# Substitutions at the interface of a nanobody and an alpha/beta fold hydrolase

Target, an alpha/beta fold hydrolase from Bacillota (possibly a single domain of it): MTVVYEEGLGKEWEARAEYWKNPILELREQYKSAFAKDTVIGQYTFGTEEDAVSPDGYSLDLYYASVIPDYEEKQSDLIFDYQNNVKLYPMFQQYLRDNQPKILAIWGKNDPSFIWKGAEAFAKDVPDAKIVQVNSGHFALENCCQTIAENILAYFE

Starting binder, a 123-residue nanobody (VHH): QVKLEESGGGSVQAGGSLRLSCAASGHTSGTLTMGWFRQVPGKEREGVARILGALGYTWYADSVRDRFTISQDNAKNTVYLQMNSLKLEDTAIYYCTLLRLKSPNSYGIERVWGQGTQVTVSS

Co-folded model of the target and the binder:
Amino acid sequence: MTVVYEEGLGKEWEARAEYWKNPILELREQYKSAFAKDTVIGQYTFGTEEDAVSPDGYSLDLYYASVIPDYEEKQSDLIFDYQNNVKLYPMFQQYLRDNQPKILAIWGKNDPSFIWKGAEAFAKDVPDAKIVQVNSGHFALENCCQTIAENILAYFE
Amino acid sequence: QVKLEESGGGSVQAGGSLRLSCAASGHTSGTLTMGWFRQVPGKEREGVARILGALGYTWYADSVRDRFTISQDNAKNTVYLQMNSLKLEDTAIYYCTLLRLKSPNSYGIERVWGQGTQVTVSS
Repeated sequence: MTVVYEEGLGKEWEARAEYWKNPILELREQYKSAFAKDTVIGQYTFGTEEDAVSPDGYSLDLYYASVIPDYEEKQSDLIFDYQNNVKLYPMFQQYLRDNQPKILAIWGKNDPSFIWKGAEAFAKDVPDAKIVQVNSGHFALENCCQTIAENILAYFE
Repeated sequence: QVKLEESGGGSVQAGGSLRLSCAASGHTSGTLTMGWFRQVPGKEREGVARILGALGYTWYADSVRDRFTISQDNAKNTVYLQMNSLKLEDTAIYYCTLLRLKSPNSYGIERVWGQGTQVTVSS
């Protein structure tokens, strides 16, 4: 899922923006708790029915979390670095306007992190973008894979 | 073993407000989300609101969005549902619910239900 519009950033990103402005150790340590086992599994299942997501999806993430040295530090670095992605949003948007690529945006309607408004925003720069909502949270491929595949096949054939 | 105890249900006039509470006790480690479902007799339960406390994520059914607010205490063991601008169609049994890991060594997930509390909205 690709976010290129600030209106697609859910409310949790307000707290992350404060961390970007003031990267003190206390705030960094708070964000490490987001990588706890329960929280990771919760992220995968949030916004969909609990039995719609196979453990296989999040089990791999948890395995890598257990074997990668300094995993939480690396994840905290990625959260901090995301501010650079946000700074690039105007450039991505200009590319979209200039090039008018064929776009299919398929989005979980219940995604609390990258919210639906960000998917709708593609139409501002690419009026012909096809924007499709699926009944899912953030990890839409985990429970909507077949619907996503059908839309891809229908759109690009 | 997790137990959920709801409180705050009752009768209210349309347009009024109620606040439901649900306290989780017992082995609450492994809790993923807490939330509320409701059921009108003869119909299936429907989701009302959910919260993932660790990240502050909230979800609401379309029928209650902007009228109901879910929140959680600092200890993450009690969840609240503030219900404003109540309508006749909000009349239902409201169930507190919790999604959790089946065990510390499992990736399996289970849902735990409270006993339910009646909410009745009258004209």

The site centres on a helical stretch of the target from Ala34 to Phe46 and continues through Glu49 and Glu50 to Pro55, Tyr58, Ser59 and Leu62. Glu12 and the loop residues Asn110, Pro112 and Ser113 flank it. Numbering runs sequentially along each chain and follows no antibody scheme.

Every structure and every effect on binding described here is a computational prediction, not a measurement. Each design is made from, and compared with, the best sequence so far, called the parent sequence.

## The acidic patch

Design 1 changes Arg50 to Glu in CDR2 and Arg111 to Tyr in CDR3. The arginines form salt bridges with the target's Glu49 and Glu50, respectively. Predicted affinity stays about the same. The binder's new Glu50 lies against target Phe46 and Tyr111 rests on target Glu50, which loses its contact with the binder's Leu99. The salt bridges seem to contribute little, or the new packing makes up for them. The parent sequence is kept.

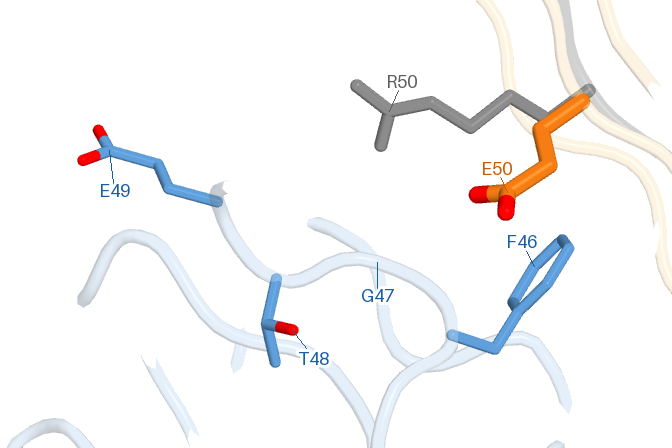
Arg50 to Glu near target Phe46, Gly47, Thr48 and Glu49, with the old side chain gray, the new one orange and the target's residues blue. The close-ups each come from a single predicted structure, whose polar contacts are dashed; the text counts only contacts that most of the models share.

## The tyrosines of CDR2 and CDR3

Design 2 changes Tyr57 to Val and Tyr107 to Thr. Tyr57 hydrogen-bonds to the target's Glu12 and packs against Glu12, Phe46 and Pro112. Tyr107 lies against target Lys37, Tyr58, Ser59 and Leu62, with a backbone hydrogen bond to Tyr58. With these substitutions, the target is expected to find the binder a far looser partner. No reliable binding arrangement emerges, plausibly because short branched side chains cannot cover the surfaces that the rings did.

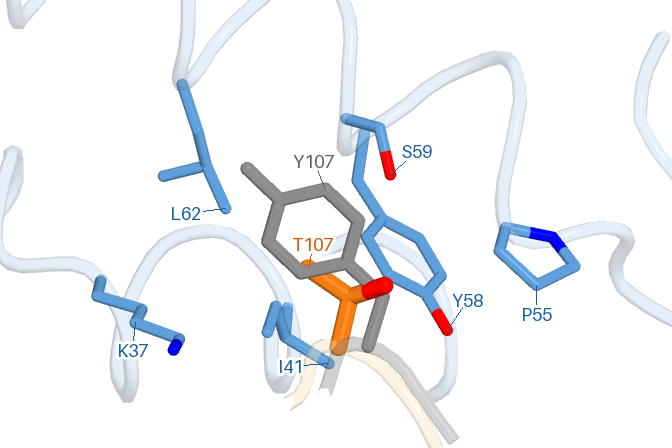
Tyr107 to Thr beside target Lys37, Ile41, Pro55, Tyr58, Ser59 and Leu62.

Design 3 pairs Tyr57 to Val with Arg111 to Ser, at the salt bridge to target Glu50. The predicted affinity shows a steep decline from the parent sequence, and the complex is again uncertain. Val57 is the likelier cause, since it also appears in design 2, while design 1 tolerates the loss of Arg111.

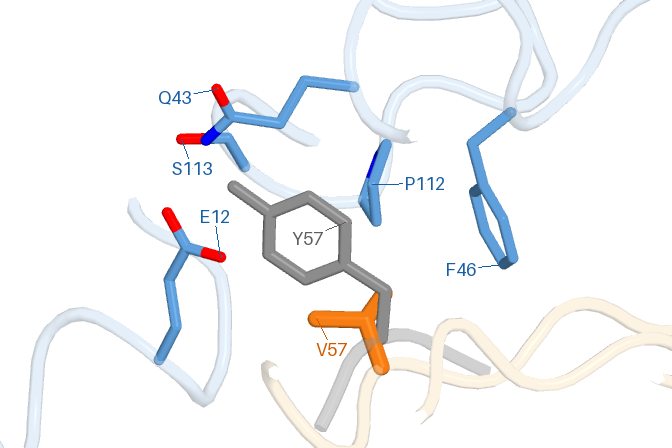
Tyr57 to Val among target Glu12, Gln43, Phe46, Pro112 and Ser113.

## The helix face around target Lys37, Asp38 and Ile41

Design 4 changes Arg50 to Gly, at the salt bridge to target Glu49, and Leu101 to Met, where CDR3 packs against target Lys37 and Ile41. Modelled binding moves sharply downward, and the binder has no dependable placement. Glycine may leave a gap that Glu still filled, or flexible methionine may fit the helix less well than leucine.

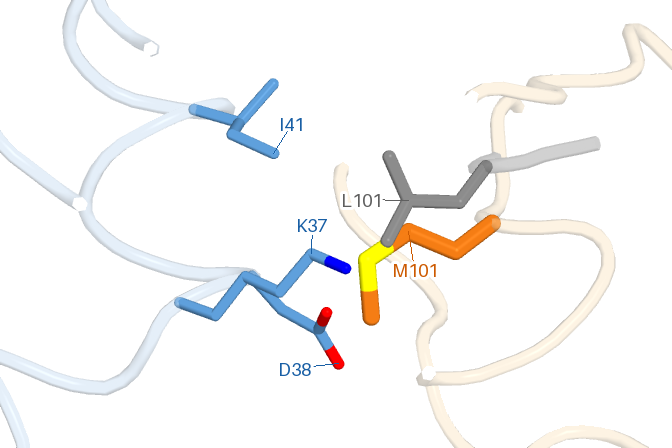
Leu101 to Met, laid onto the parent's pose, with target Lys37, Asp38 and Ile41.

Design 5 changes Leu32 to Ile in CDR1 and Leu101 to Phe. Leu32 touches target Asp38 and Ile41, so both leucines meet the same isoleucine. Predicted affinity goes far down, with no trustworthy model of the complex. Both replacements are hydrophobic, which suggests that this patch is sensitive to side-chain shape.

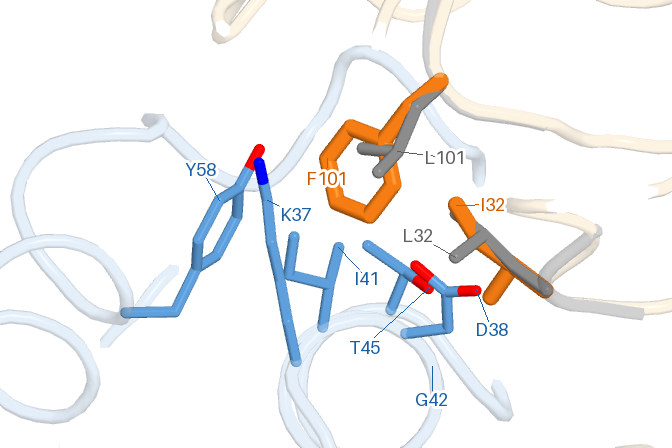
Leu101 to Phe and Leu32 to Ile, laid onto the parent's pose, near target Lys37, Asp38, Ile41, Gly42, Thr45 and Tyr58.

Design 6 changes Gly30 to Ala and Ser106 to Arg. Gly30 makes a backbone hydrogen bond to target Asp38, and Ser106 only grazes target Lys37. The target is predicted to find this variant a much looser partner, and its position is unresolved. Alanine may disfavor a loop conformation open to glycine, or arginine may be repelled by the nearby lysine.

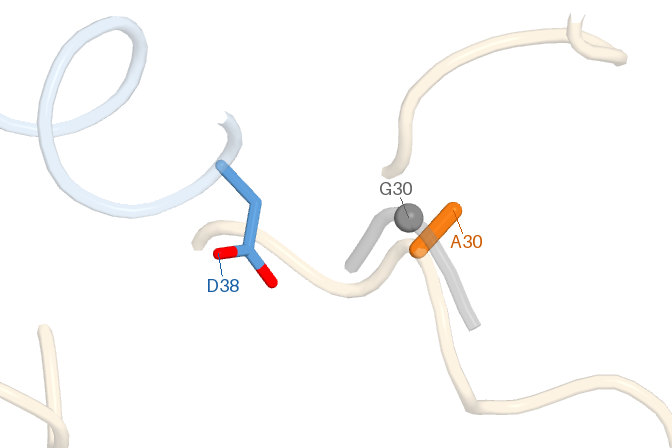
Gly30 to Ala next to target Asp38.

## CDR2 near target Phe46

Design 7 changes Ile51 to Phe and Tyr57 to Met. Ile51 makes only marginal contact with target Phe46, while Tyr57 spans target Glu12, Phe46 and Pro112. Computed affinity shows a large decline, without a well-defined complex. Methionine offers neither a ring nor a hydrogen-bond donor for Glu12, and the bulkier Phe51 may also disturb the nanobody itself.

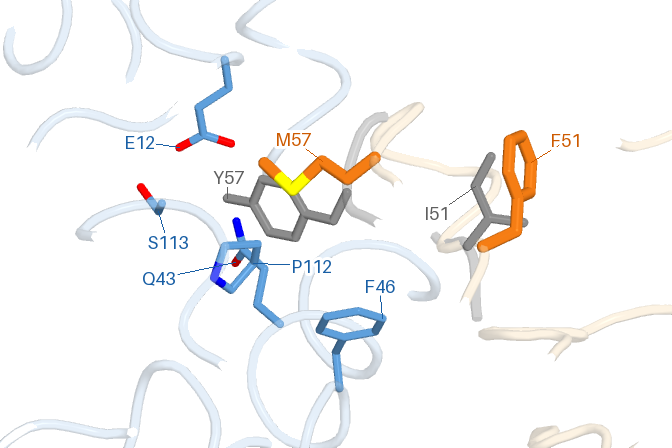
Tyr57 to Met and Ile51 to Phe, with target Glu12, Gln43, Phe46, Pro112 and Ser113.

Design 8 changes Leu52 to Ile and Tyr57 to Phe. Leu52 sits against target Gly42 and Phe46, and Tyr57 supplies the hydrogen bond to Glu12. Per the model, binding moves far downward, and no arrangement is convincing. Phenylalanine keeps the ring but lacks the hydroxyl, suggesting that the hydrogen bond matters, although the altered branching at position 52 could also be responsible.

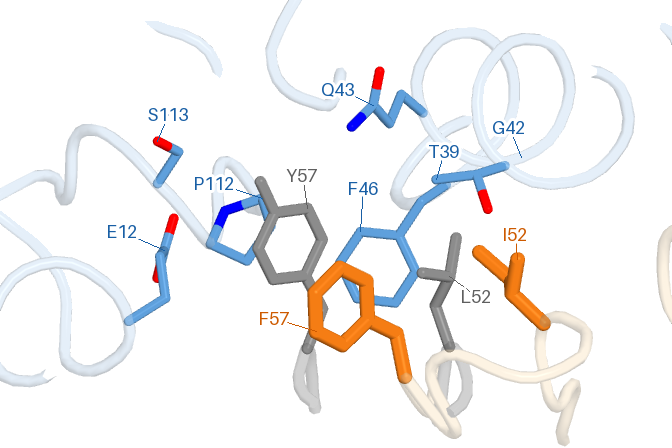
Tyr57 to Phe and Leu52 to Ile, with target Glu12, Thr39, Gly42, Gln43, Phe46, Pro112 and Ser113.

## CDR3 and contacts across the site

Design 9 changes Arg100 to Lys and Lys102 to Thr, two CDR3 residues with no lasting contact with the target. Predicted affinity goes down steeply, and the binder cannot be placed with confidence. The contacts do not explain this, though an effect on the loop's shape is possible.

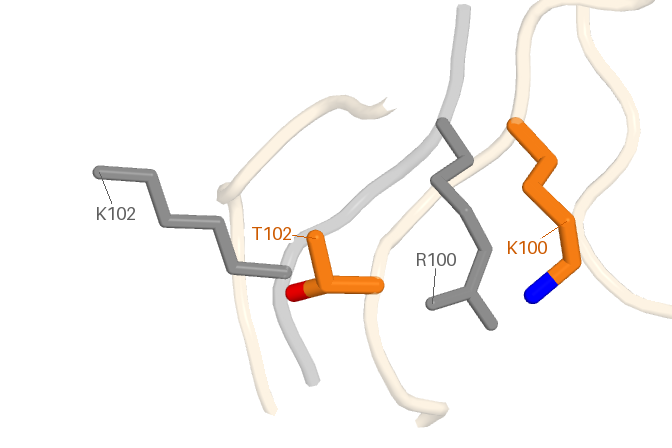
Arg100 to Lys and Lys102 to Thr, with no target residue close enough to be drawn.

Design 10 changes Ile51 to Val, at the fringe of target Phe46, and Tyr107 to Phe, against target Lys37, Tyr58, Ser59 and Leu62. The target is expected to find the result a far looser partner, and the modelled complex is unreliable. Tyr107's hydrogen bond is a backbone one, so losing the hydroxyl is no obvious explanation, and either substitution could be responsible.

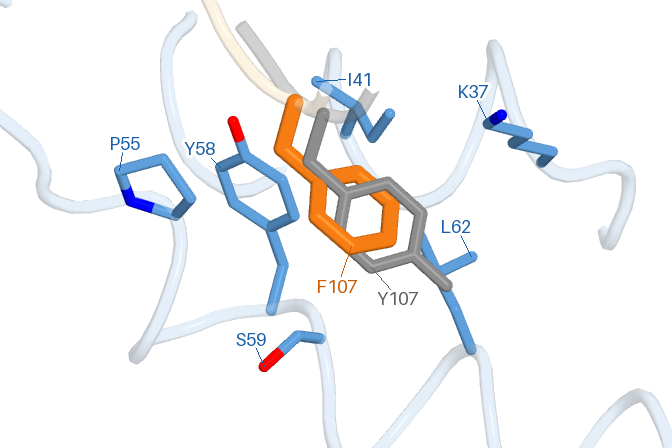
Tyr107 to Phe beside target Lys37, Ile41, Pro55, Tyr58, Ser59 and Leu62.

Design 11 changes Gly30 to Thr and Tyr57 to Leu, altering the residues that hydrogen-bond to target Asp38 and Glu12, respectively. The affinity prediction is a large decline from the parent sequence, with no settled binding mode. Leucine cannot donate a side-chain hydrogen bond to Glu12, and threonine may restrict the CDR1 backbone.

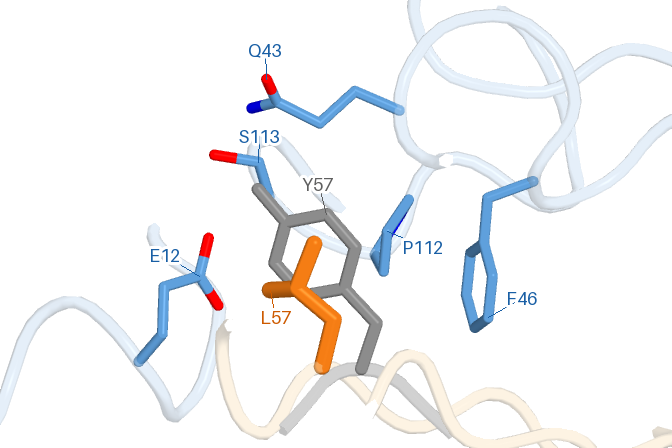
Tyr57 to Leu among target Glu12, Gln43, Phe46, Pro112 and Ser113.

Design 12 changes Ile51 to Tyr and Ser106 to Thr, residues that just brush target Phe46 and Lys37, respectively. Modelled binding moves downward, though less steeply than in design 11, and the placement is again doubtful. Such slight contacts explain little. Ile51 may matter more for supporting CDR2, since larger and smaller replacements alike accompany losses.

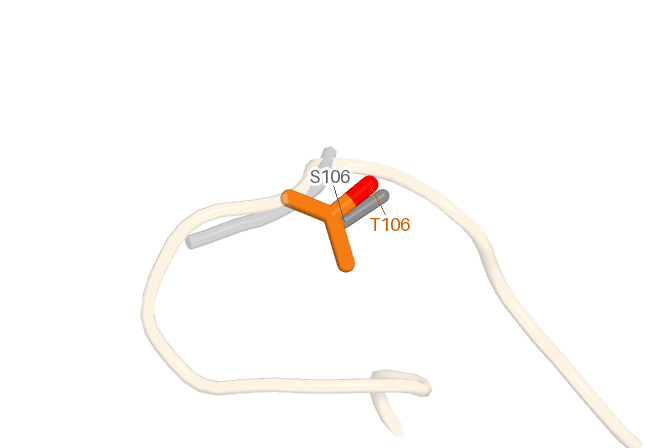
Ser106 to Thr, with no target residue near enough to be drawn.

Design 13 changes Leu32 to Val, against target Asp38 and Ile41, and Tyr57 to Arg, beside target Glu12, Phe46 and Pro112. Predicted affinity goes far down, and no credible complex results. Arginine could in principle pair with Glu12, but it lacks an aromatic ring and brings a positive charge near target Arg16. Valine may also be too short to replace Leu32.

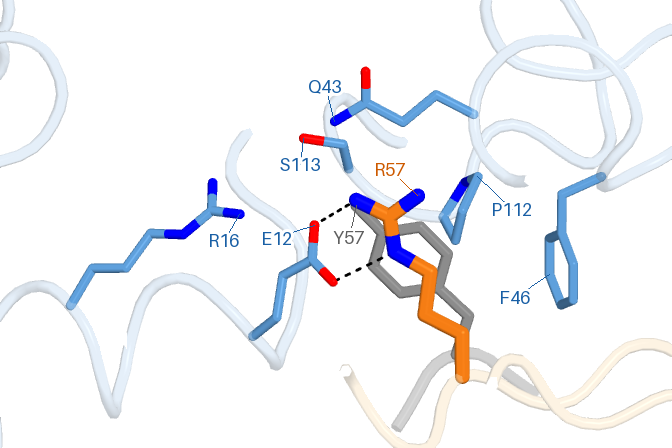
Tyr57 to Arg among target Glu12, Arg16, Gln43, Phe46, Pro112 and Ser113.

Design 14 changes Tyr57 to Trp and Tyr107 to Trp. The first tyrosine meets target Glu12, Phe46 and Pro112, and the second meets target Lys37, Tyr58, Ser59 and Leu62. With both substitutions, the target is predicted to find the binder a tighter partner, and this design becomes the parent sequence.

Trp57 keeps the hydrogen bond to Glu12 and the earlier packing, and extends to target Gln43 and Ser113. Trp107 gains target Ile41 and Pro55 and keeps Tyr58, Ser59 and Leu62, while giving up Lys37 and the backbone hydrogen bond. Broader packing probably explains the gain, though it cannot be assigned to either tryptophan alone. At position 57, Trp shares with Tyr an aromatic ring bearing a hydrogen-bond donor, a combination that Val, Met, Phe, Leu and Arg all lack.

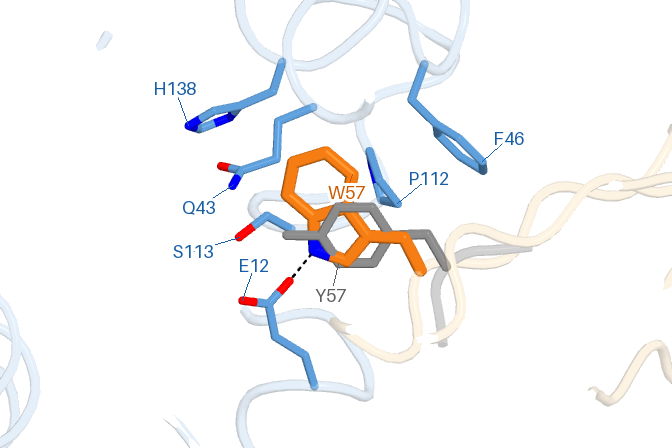
Tyr57 to Trp among target Glu12, Gln43, Phe46, Pro112, Ser113 and His138.

## CDR1 and CDR2 along the central helix

Design 15 changes Ala54 to Leu and Leu55 to Gly. Ala54 touches target Thr39, and Leu55 packs against target Ala34, Thr39 and Gln43. Computed affinity shows a large decline from the new parent sequence, with the binder's placement uncertain. Glycine removes the packing side chain, and a leucine one position earlier may crowd the helix instead of replacing it.

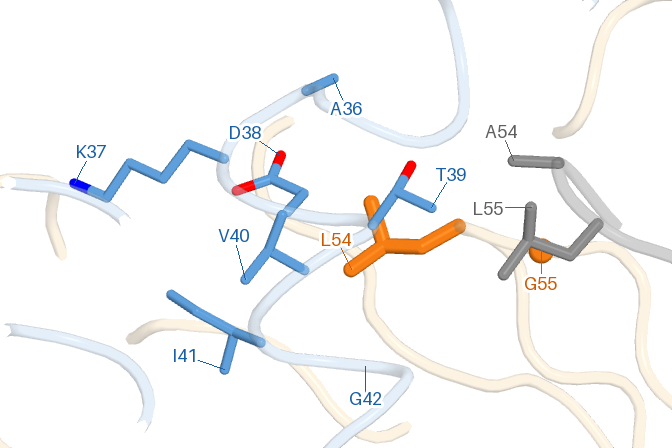
Leu55 to Gly and Ala54 to Leu, laid onto the parent's pose, along target Ala36 to Gly42.

Design 16 changes Arg50 to Trp and Leu55 to Tyr. In the current parent, Arg50 rests against target Phe46, while Leu55 meets target Ala34, Thr39 and Gln43. Per the model, binding moves far downward, and no dependable complex forms. Either ring may be too bulky for its space. Together with designs 1, 4 and 15, this hints that both positions prefer nonaromatic side chains of intermediate bulk.

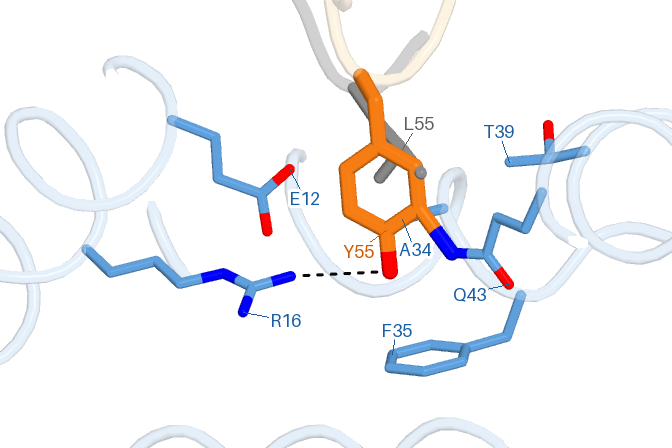
Leu55 to Tyr near target Glu12, Arg16, Ala34, Phe35, Thr39 and Gln43.

Design 17 changes Thr33 to Trp in CDR1 and Arg100 to Lys in CDR3. Thr33 packs against target Phe46, and Arg100 has no stable target contact. Predicted affinity goes up, and both substitutions are carried forward.

Trp33 keeps the contact with Phe46 and adds a hydrogen bond to target Thr45. The binder's Arg50 gains a hydrogen bond to the backbone of Phe46, while Ala54 loses contact with target Thr39. Lys100 still makes no steady contact, so Trp33 is the likelier source of the gain, although neither is tested alone. Lys100 also appears in design 9, which casts suspicion on Thr102 for that loss.

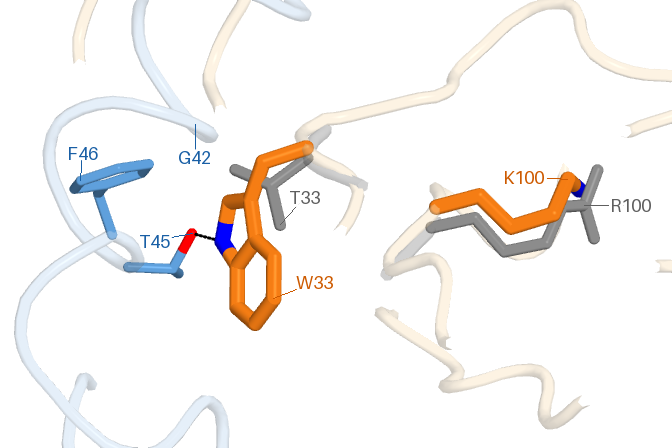
Thr33 to Trp and Arg100 to Lys, with target Gly42, Thr45 and Phe46.

## The resulting interface

Design 17 is the best overall, with this sequence: QVKLEESGGGSVQAGGSLRLSCAASGHTSGTLWMGWFRQVPGKEREGVARILGALGWTWYADSVRDRFTISQDNAKNTVYLQMNSLKLEDTAIYYCTLLKLKSPNSWGIERVWGQGTQVTVSS

It differs from the start by Thr33 to Trp, Tyr57 to Trp, Arg100 to Lys and Tyr107 to Trp. Its predicted binding is far better than that of the starting design, and the modelled interface is moderately confident. In this model Trp107 packs against target Pro55 and Ser59 and again makes a backbone hydrogen bond to Tyr58, so its exact contacts vary between models.

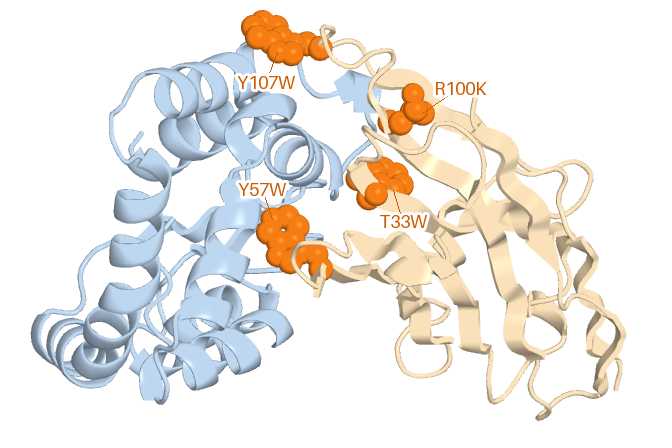
The whole final complex, with the target pale blue, the binder pale orange and the side chains that differ from the start shown as orange spheres.

## What the predictions favor

The predictions favor a binder that surrounds the target's Phe46, here with Trp33, Arg50, Leu52, Trp57 and Trp59. Large rings with a hydrogen-bond donor suit this region: Trp57 bonds to target Glu12, Trp33 to Thr45 and Trp59 to Asn110. At the other end of the site, Trp is favored at binder position 107, beside target Pro55, Tyr58 and Ser59.

Along the helix, they favor keeping leucines at binder positions 32, 52, 55 and 101, and Gly30 beside target Asp38. The starting salt bridges to target Glu49 and Glu50 appear less important.

The changes to avoid are side chains at position 57 that lack either the ring or the donor, Thr or Phe at 107, and Gly or a bulky ring at 50 or 55. Ile51, Lys102 and Ser106 are also best left alone, despite having little or no starting contact with the target. Because all substitutions come in pairs, each of these preferences for a single position remains an inference.